# Editing a minibinder against a histidine phosphatase family protein

The target is a histidine phosphatase family protein from an Alphaproteobacteria bacterium.

Target sequence: MVALYLLRHAKSSWDDPALDDHDRPLNNRGRRAADMIGAEMAKRRLKPDLVLCSTALRARETLDRILPHLGTVDISHERGLYLASRSRIVSRLKHIDDGIGRALVVGHEPGIGATAVALAGPDSDPEACRRMTAKYPTGALAVIDFPDIHWSDLRAGAGILKSFIVPKSLE

Starting binder sequence: DDDDDDDRDRDRDRARDRAARRDAENLSDLSEDIEDELDSGGADPGTLARLLYYYLPLLANYLRSVSV

Here is the predicted structure of the unmutated complex.
Amino acid sequence: MVALYLLRHAKSSWDDPALDDHDRPLNNRGRRAADMIGAEMAKRRLKPDLVLCSTALRARETLDRILPHLGTVDISHERGLYLASRSRIVSRLKHIDDGIGRALVVGHEPGIGATAVALAGPDSDPEACRRMTAKYPTGALAVIDFPDIHWSDLRAGAGILKSFIVPKSLE
Amino acid sequence: DDDDDDDRDRDRDRARDRAARRDAENLSDLSEDIEDELDSGGADPGTLARLLYYYLPLLANYLRSVSV
Repeated sequence: MVALYLLRHAKSSWDDPALDDHDRPLNNRGRRAADMIGAEMAKRRLKPDLVLCSTALRARETLDRILPHLGTVDISHERGLYLASRSRIVSRLKHIDDGIGRALVVGHEPGIGATAVALAGPDSDPEACRRMTAKYPTGALAVIDFPDIHWSDLRAGAGILKSFIVPKSLE
Repeated sequence: DDDDDDDRDRDRDRARDRAARRDAENLSDLSEDIEDELDSGGADPGTLARLLYYYLPLLANYLRSVSV
């Protein structure tokens, strides 16, 4: 019934120590990784109907690089997703309108990885689960299906992790 | 009046938790750069020094925030 895509923002820059954390941009590797993840999403036909994106510059820039690959999509930039905990992310997901079939979150570790691990259930791909549990690197994307529930019914273990895609695997 | 101190304690806890999440994310991000540099087979000491300039103070601050 619904699908969830959980993306950790791509690699950020440490070039300017005067910037607030919220305002740190991507570096060159991060921009290339975001382009590659966007192209891979298009190739696999992973097109969200709604994007929930942290307001952090590194998250917004990641999304900006992905959007050309996805076509038209509704976007919500939300301060509440900046460095959000797992519980904050799950709470937000449970309020997605029932008319939305596919949602992308662009967010931050450790909350985004903890969310993916909590939602993945026993029918998930075991190798994808092993890799995801070991490390959720910048630019990584978890693809989780919920075949028989609505957003308001999201609960631990209800999802099927179909794939876990990392930029290094696309080089 | 009585609830002001409790509200301030909850606000401090939330701010501490958020700062810890920020530090954890940034340590994770920086550790990827350090690992990539070490794995390159010809690690540049200047690059490693710049990465550690950010990593070590961040790690110290993070450990202080979670230990006490």

All structures and effects on binding are computed, not measured, and reflect how a structure prediction model judges the interface.

## Round 1: N26P

The binder variant N26P shows a large predicted loss in affinity. N26, in the binder's first helix, lies against target W14 and hydrogen bonds to target D21 and R24. Proline keeps only the W14 contact, and nearby binder E25 loses its hydrogen bonds to target H108 and E109. The missing polar side chain and proline's tendency to distort helices probably both contribute. The starting design remains the running best.

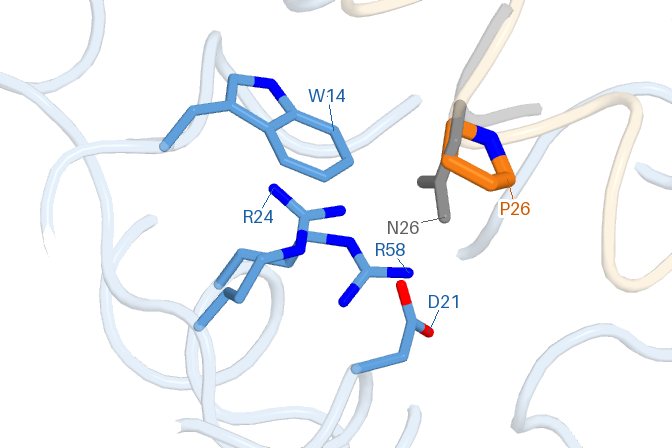
N26P beside target W14, D21, R24 and R58, with the old side chain gray, the new one orange and target residues blue. Here and below, any dashes link polar atoms that lie close in one sampled model; the text follows the consensus of the predictions, so the two can differ.

## Round 2: D33Q

Predicted affinity after D33Q is improved. Binder D33, in the first helix, forms a salt bridge with target K11. Glutamine gives up the bridge but still rests against K11, and it hydrogen bonds to target N27 and the backbone of target S12. Binder D36 now pairs with K11, while target K135 switches from binder E35 to E32.

The longer, neutral amide appears to suit this loop because it can both donate and accept hydrogen bonds. D33Q is carried forward in the running best.

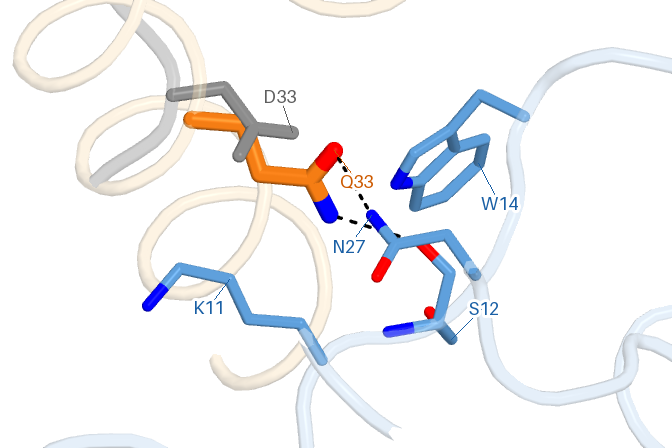
D33Q with target K11, S12, W14 and N27.

## Round 3: S28Y, D29W, R50K

With S28Y, D29W and R50K together, binding is predicted to deteriorate sharply. In the running best, S28 hydrogen bonds to target R8 and D29 to target S12, while R50, in the second helix, only grazes target W14 and D15. The variant cannot be placed reliably on the target. Aromatic rings may crowd a site that accommodates small polar groups, although no edit is isolated. All three are dropped.

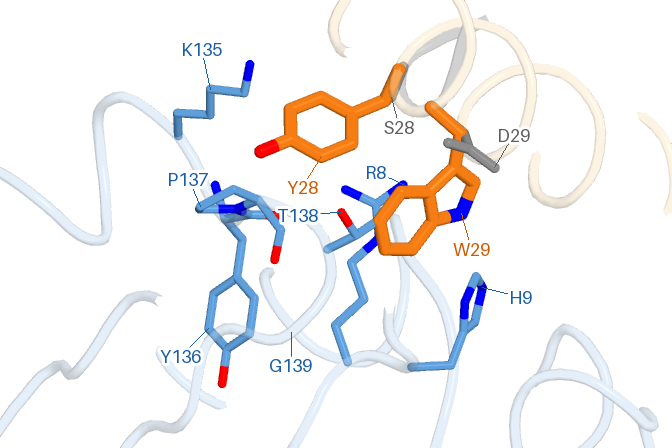
D29W and S28Y, laid onto the earlier design's pose, with target R8, H9, K135, Y136, P137, T138 and G139.

## Round 4: Y54F

Variant Y54F shows essentially no change in predicted affinity. Both rings sit against target W14 and P17 from the binder's second helix, which suggests that the tyrosine hydroxyl adds little. The running best keeps Y54.

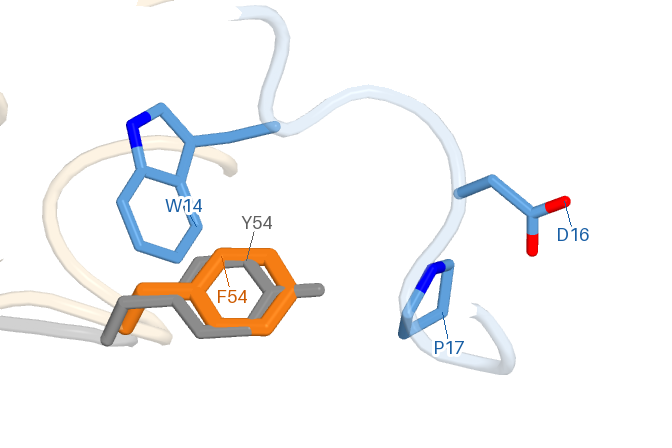
Y54F with target W14, D16 and P17.

## Round 5: R18I, E32D, L51K

Modelled affinity after R18I, E32D and L51K is reduced. Binder E32 forms salt bridges with target R8, K11 and K135, lies against target P137 and hydrogen bonds to target T138. The shorter aspartate retains only the K135 bridge. I18 has just a marginal hold on target L83, and K51 loses the leucine's contact with target W14.

Lost reach at position 32 is a plausible cause, but every edited position gives something up. The running best stands.

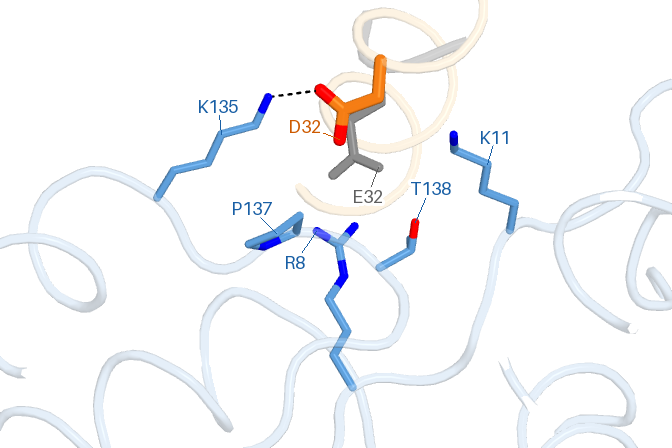
E32D with target R8, K11, K135, P137 and T138.

## Round 6: R21E, L30D, Y54H

For R21E, L30D and Y54H, the prediction is that binding deteriorates severely. Binder R21 ordinarily hydrogen bonds to the backbone of target L83 and lies along target A84, S85 and P110. Binder L30 and Y54 both cover target W14.

No dependable binding geometry emerges for the variant. Glutamate cannot replace arginine as a hydrogen bond donor, and polar groups are probably poorer partners for W14, but these effects cannot be separated. None of the edits is retained.

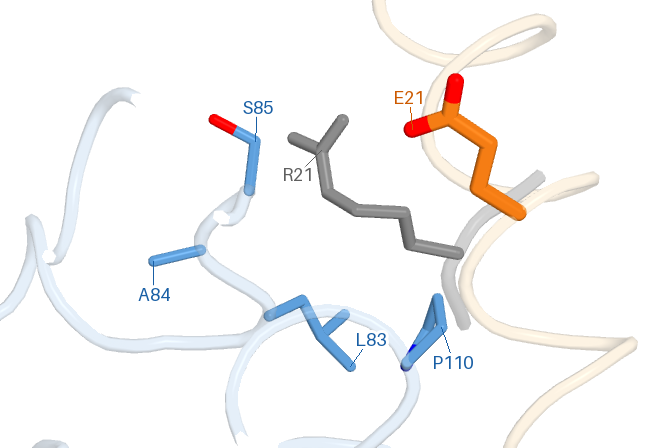
R21E, laid onto the earlier design's pose, with target L83, A84, S85 and P110.

## Round 7: L30M, E35A, D36L

The variant carrying L30M, E35A and D36L has a large computed loss in affinity. Its position on the target is uncertain. Beforehand, L30 contacts target W14, E35 only brushes target K135, and D36 forms salt bridges with target K11 and R29. Removing two acids beside these basic residues may weaken the attraction, though methionine could also fit W14 less well. The running best is unchanged.

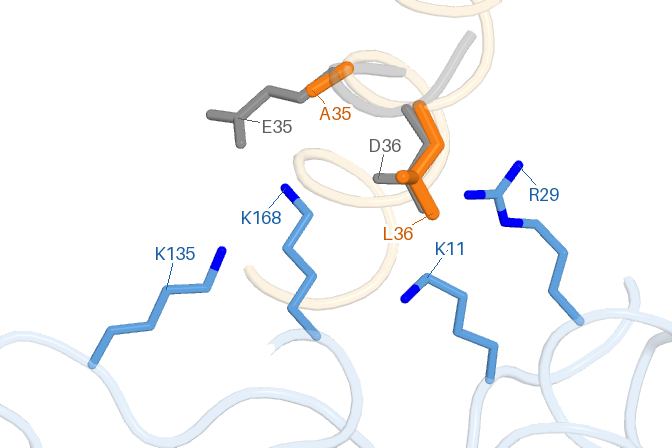
D36L and E35A, laid onto the earlier design's pose, with target K11, R29, K135 and K168.

## Round 8: R8S

Expected affinity after the binder edit R8S is about the same. Neither side chain at this early position in the first helix makes lasting contact with the target, consistent with the neutral result. The edit is not adopted.

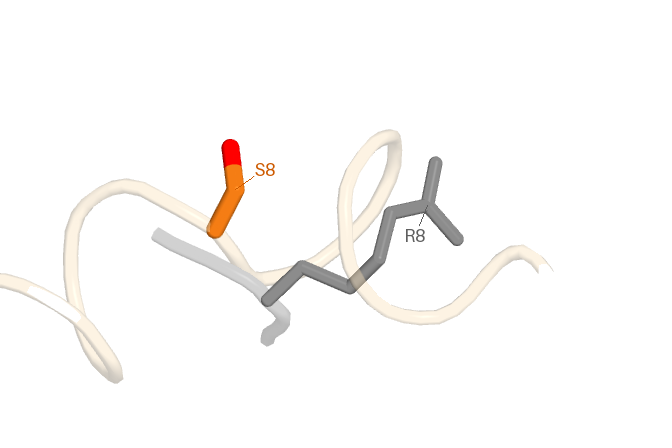
R8S, with the old binder laid onto the new pose and no target residue close enough to draw.

## Round 9: E25L, E32K, Y54N

With E25L, E32K and Y54N, predicted binding deteriorates greatly. Binder E25 normally forms a salt bridge with target R58 and hydrogen bonds to target H9, H108 and the backbone of E109. Leucine can make none of these side-chain bonds. K32 brings positive charge to a site lined by target R8, K11 and K135, and N54 removes a ring from target W14.

The model finds no convincing placement, and any of these edits could be responsible. The set is discarded.

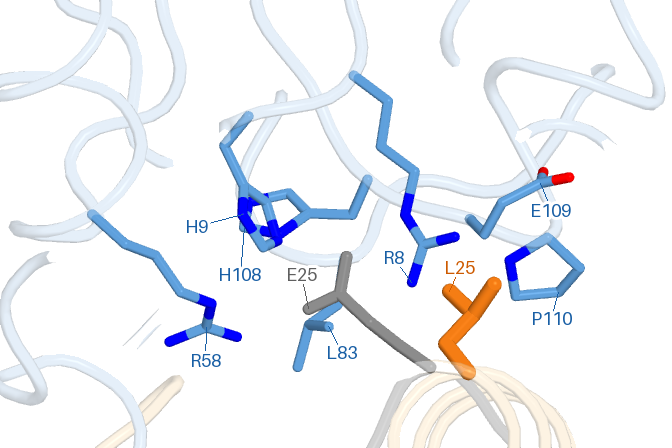
E25L, laid onto the earlier design's pose, with target R8, H9, R58, L83, H108, E109 and P110.

## Round 10: E35K

Variant E35K gives a large predicted loss in affinity. Binder E35 makes only fleeting contact with target K135. Lysine makes no persistent contact, and the binder shifts on the target. So small a contact change does not explain the result, although repulsion from the target's nearby basic residues might. The running best keeps E35.

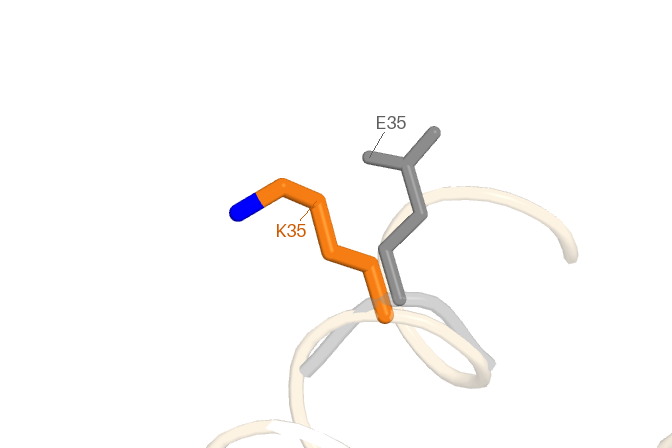
E35K, with the old binder laid onto the new pose and no target residue close enough to draw.

## Round 11: Q33K

Computed affinity after Q33K is reduced. Lysine preserves the contact with target K11 and the hydrogen bond to the target S12 backbone, and it also reaches target W14. However, the bond to target N27 disappears. Target K135 returns from binder E32 to E35, and binder E25 gains a salt bridge with target R8 and contact with target E109.

Both aspartate and lysine at position 33 lack the N27 bond, which may be why glutamine outperforms them. A positive charge beside K11 could add a penalty. Q33 stays.

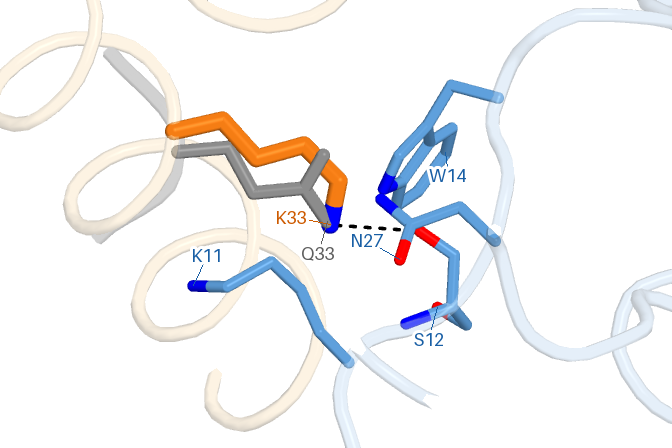
Q33K with target K11, S12, W14 and N27.

## Round 12: A24G, L30N, E32F

For A24G, L30N and E32F, binding is expected to deteriorate steeply. In the running best, A24 lightly touches target P110, L30 meets target W14, and E32 pairs with basic target residues. The variant settles into no trustworthy arrangement. Glycine may loosen the helix, asparagine offers less nonpolar surface, and phenylalanine cannot form salt bridges. Their individual costs are unknown, and none is kept.

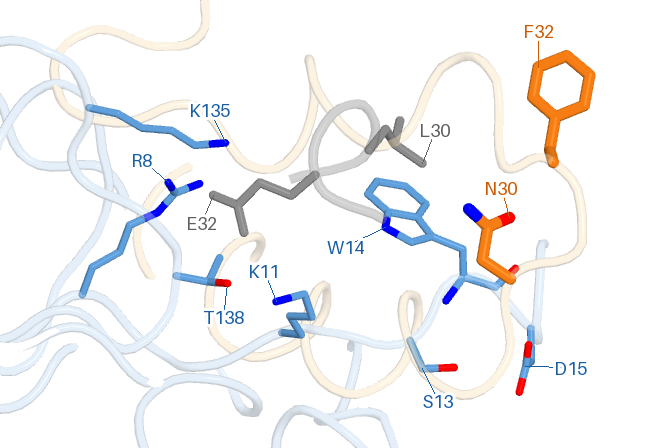
E32F and L30N, laid onto the earlier design's pose, with target R8, K11, S13, W14, D15, K135 and T138.

## Round 13: D29N, E32D, R50W

The combination of D29N, E32D and R50W produces a large modelled loss in affinity. N29 still hydrogen bonds to target S12, but D32 again holds only target K135. W50 adds contact with target P17, and both W50 and binder Y54 hydrogen bond to the target W14 backbone.

These and other new contacts evidently fail to compensate. The repeated pattern at position 32 suggests that side-chain length matters, though removing the charge at position 29 may also hurt. The running best stands.

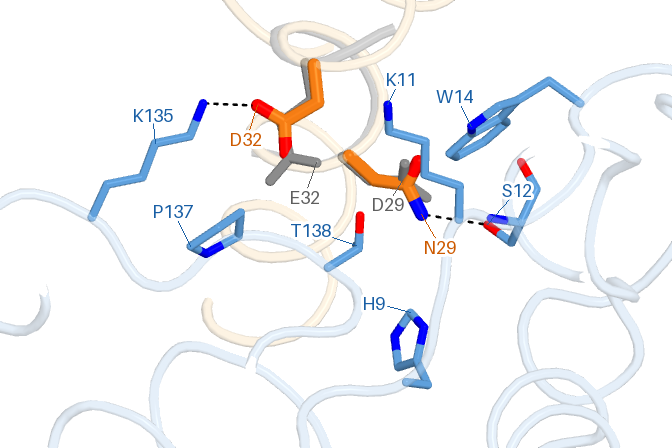
E32D and D29N with target H9, K11, S12, W14, K135, P137 and T138.

## Round 14: R18K

Predicted affinity after R18K is essentially unchanged. Lysine, like arginine, lies against target L83, and it also touches target Y82. The hydrocarbon portion of either side chain probably suffices at this edge of the interface. R18 remains in the running best.

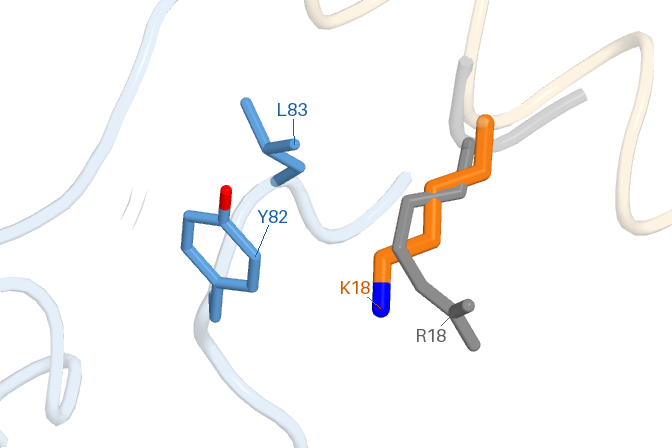
R18K with target Y82 and L83.

## Round 15: D7P, E25D, P57K

With D7P, E25D and P57K, binding is predicted to improve. Binder positions 7 and 57 have no sustained target contact before or after. D25 preserves the glutamate's interactions with target R8, H9, R58, H108 and E109, while adding a salt bridge with R8 and closer contact with E109.

The shorter acid may fit this pocket better. However, E25 gains similar contacts in round 11 without a net benefit, and removing a proline from the second helix could help indirectly, so no single edit earns the credit. All three enter the running best.

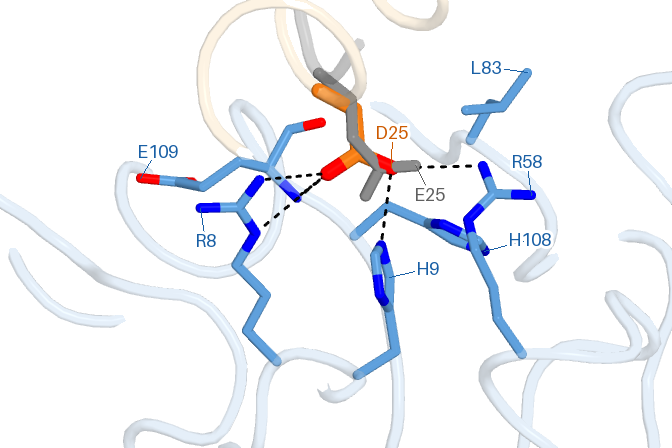
E25D with target R8, H9, R58, L83, H108 and E109.

## Round 16: R18L, Y54F, R64I

The variant with R18L, Y54F and R64I shows no appreciable change in computed affinity. L18 maintains the contact with target L83, and F54 touches target P17 as well as W14. Position 64 stays clear of the target, while binder S28 gains a hydrogen bond to target K135. The result fits the tolerance seen earlier at positions 18 and 54. These edits are not carried forward.

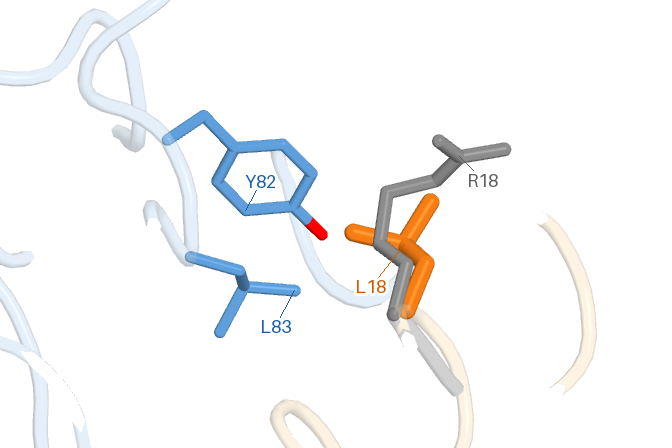
R18L with target Y82 and L83.

## Round 17: D29K, E37Q, R50L

Expected affinity after D29K, E37Q and R50L is greatly reduced. In the running best, D29 hydrogen bonds to target S12 and touches target T138, R50 forms a salt bridge with target D15, and E37 has no stable target partner. The variant's placement is unresolved. Lysine may be repelled by the basic pocket and leucine cannot pair with D15, but neither effect is tested alone. The edits are dropped.

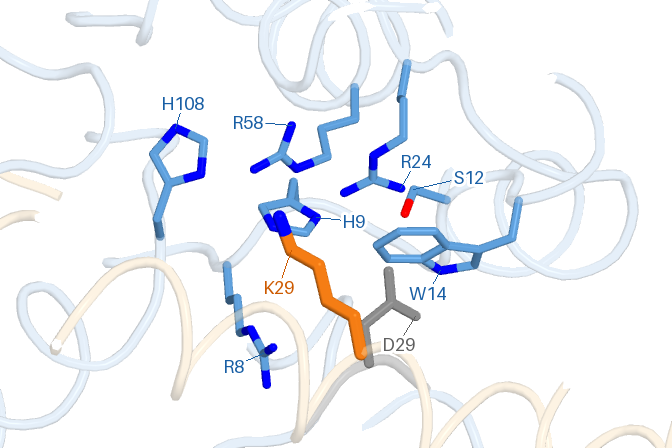
D29K, laid onto the earlier design's pose, with target R8, H9, S12, W14, R24, R58 and H108.

## Final design and target preferences

The best design overall comes from round 15 and carries D7P, E25D, D33Q and P57K. Its interface is modelled with confidence, and it is predicted to bind better than the starting design.

Final binder sequence: DDDDDDPRDRDRDRARDRAARRDADNLSDLSEQIEDELDSGGADPGTLARLLYYYLKLLANYLRSVSV

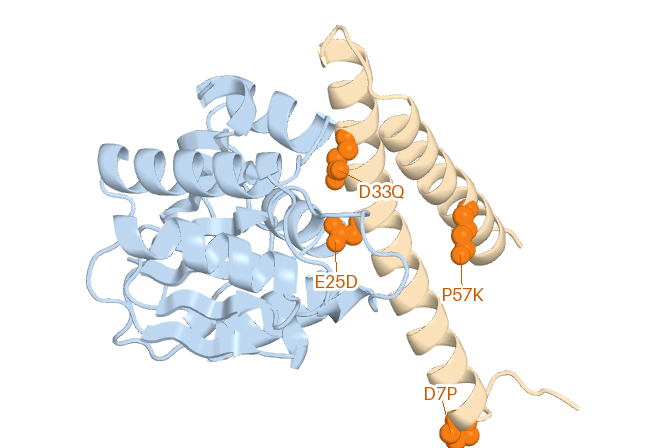
The final complex, with the target pale blue, the binder pale orange and side chains that differ from the start shown as orange spheres.

The predictions favor a helix that presents acids to the target's basic surface. Binder D25 occupies the pocket formed by target R8, H9, R58 and H108, while E32 spans target R8, K135 and T138, apparently helped by its length. D29 meets target S12, and D36 pairs with target K11 and R29. Support for these choices comes from contacts and combined edits.

Single edits favor glutamine at binder position 33, reaching target S12 and N27, and asparagine over proline at 26, facing target D21 and R24. The favored design also covers target W14 with nonpolar side chains at 30, 51 and 54, where tyrosine and phenylalanine are interchangeable at 54. Binder R21 engages the target L83 backbone, while position 18 accepts arginine, lysine or leucine.

The predictions most directly disfavor proline at 26 and lysine at 33 or 35. Combined edits also argue against shortening E32, removing or reversing the interface acids, placing bulky rings at 28 and 29, and surrounding target W14 with polar side chains.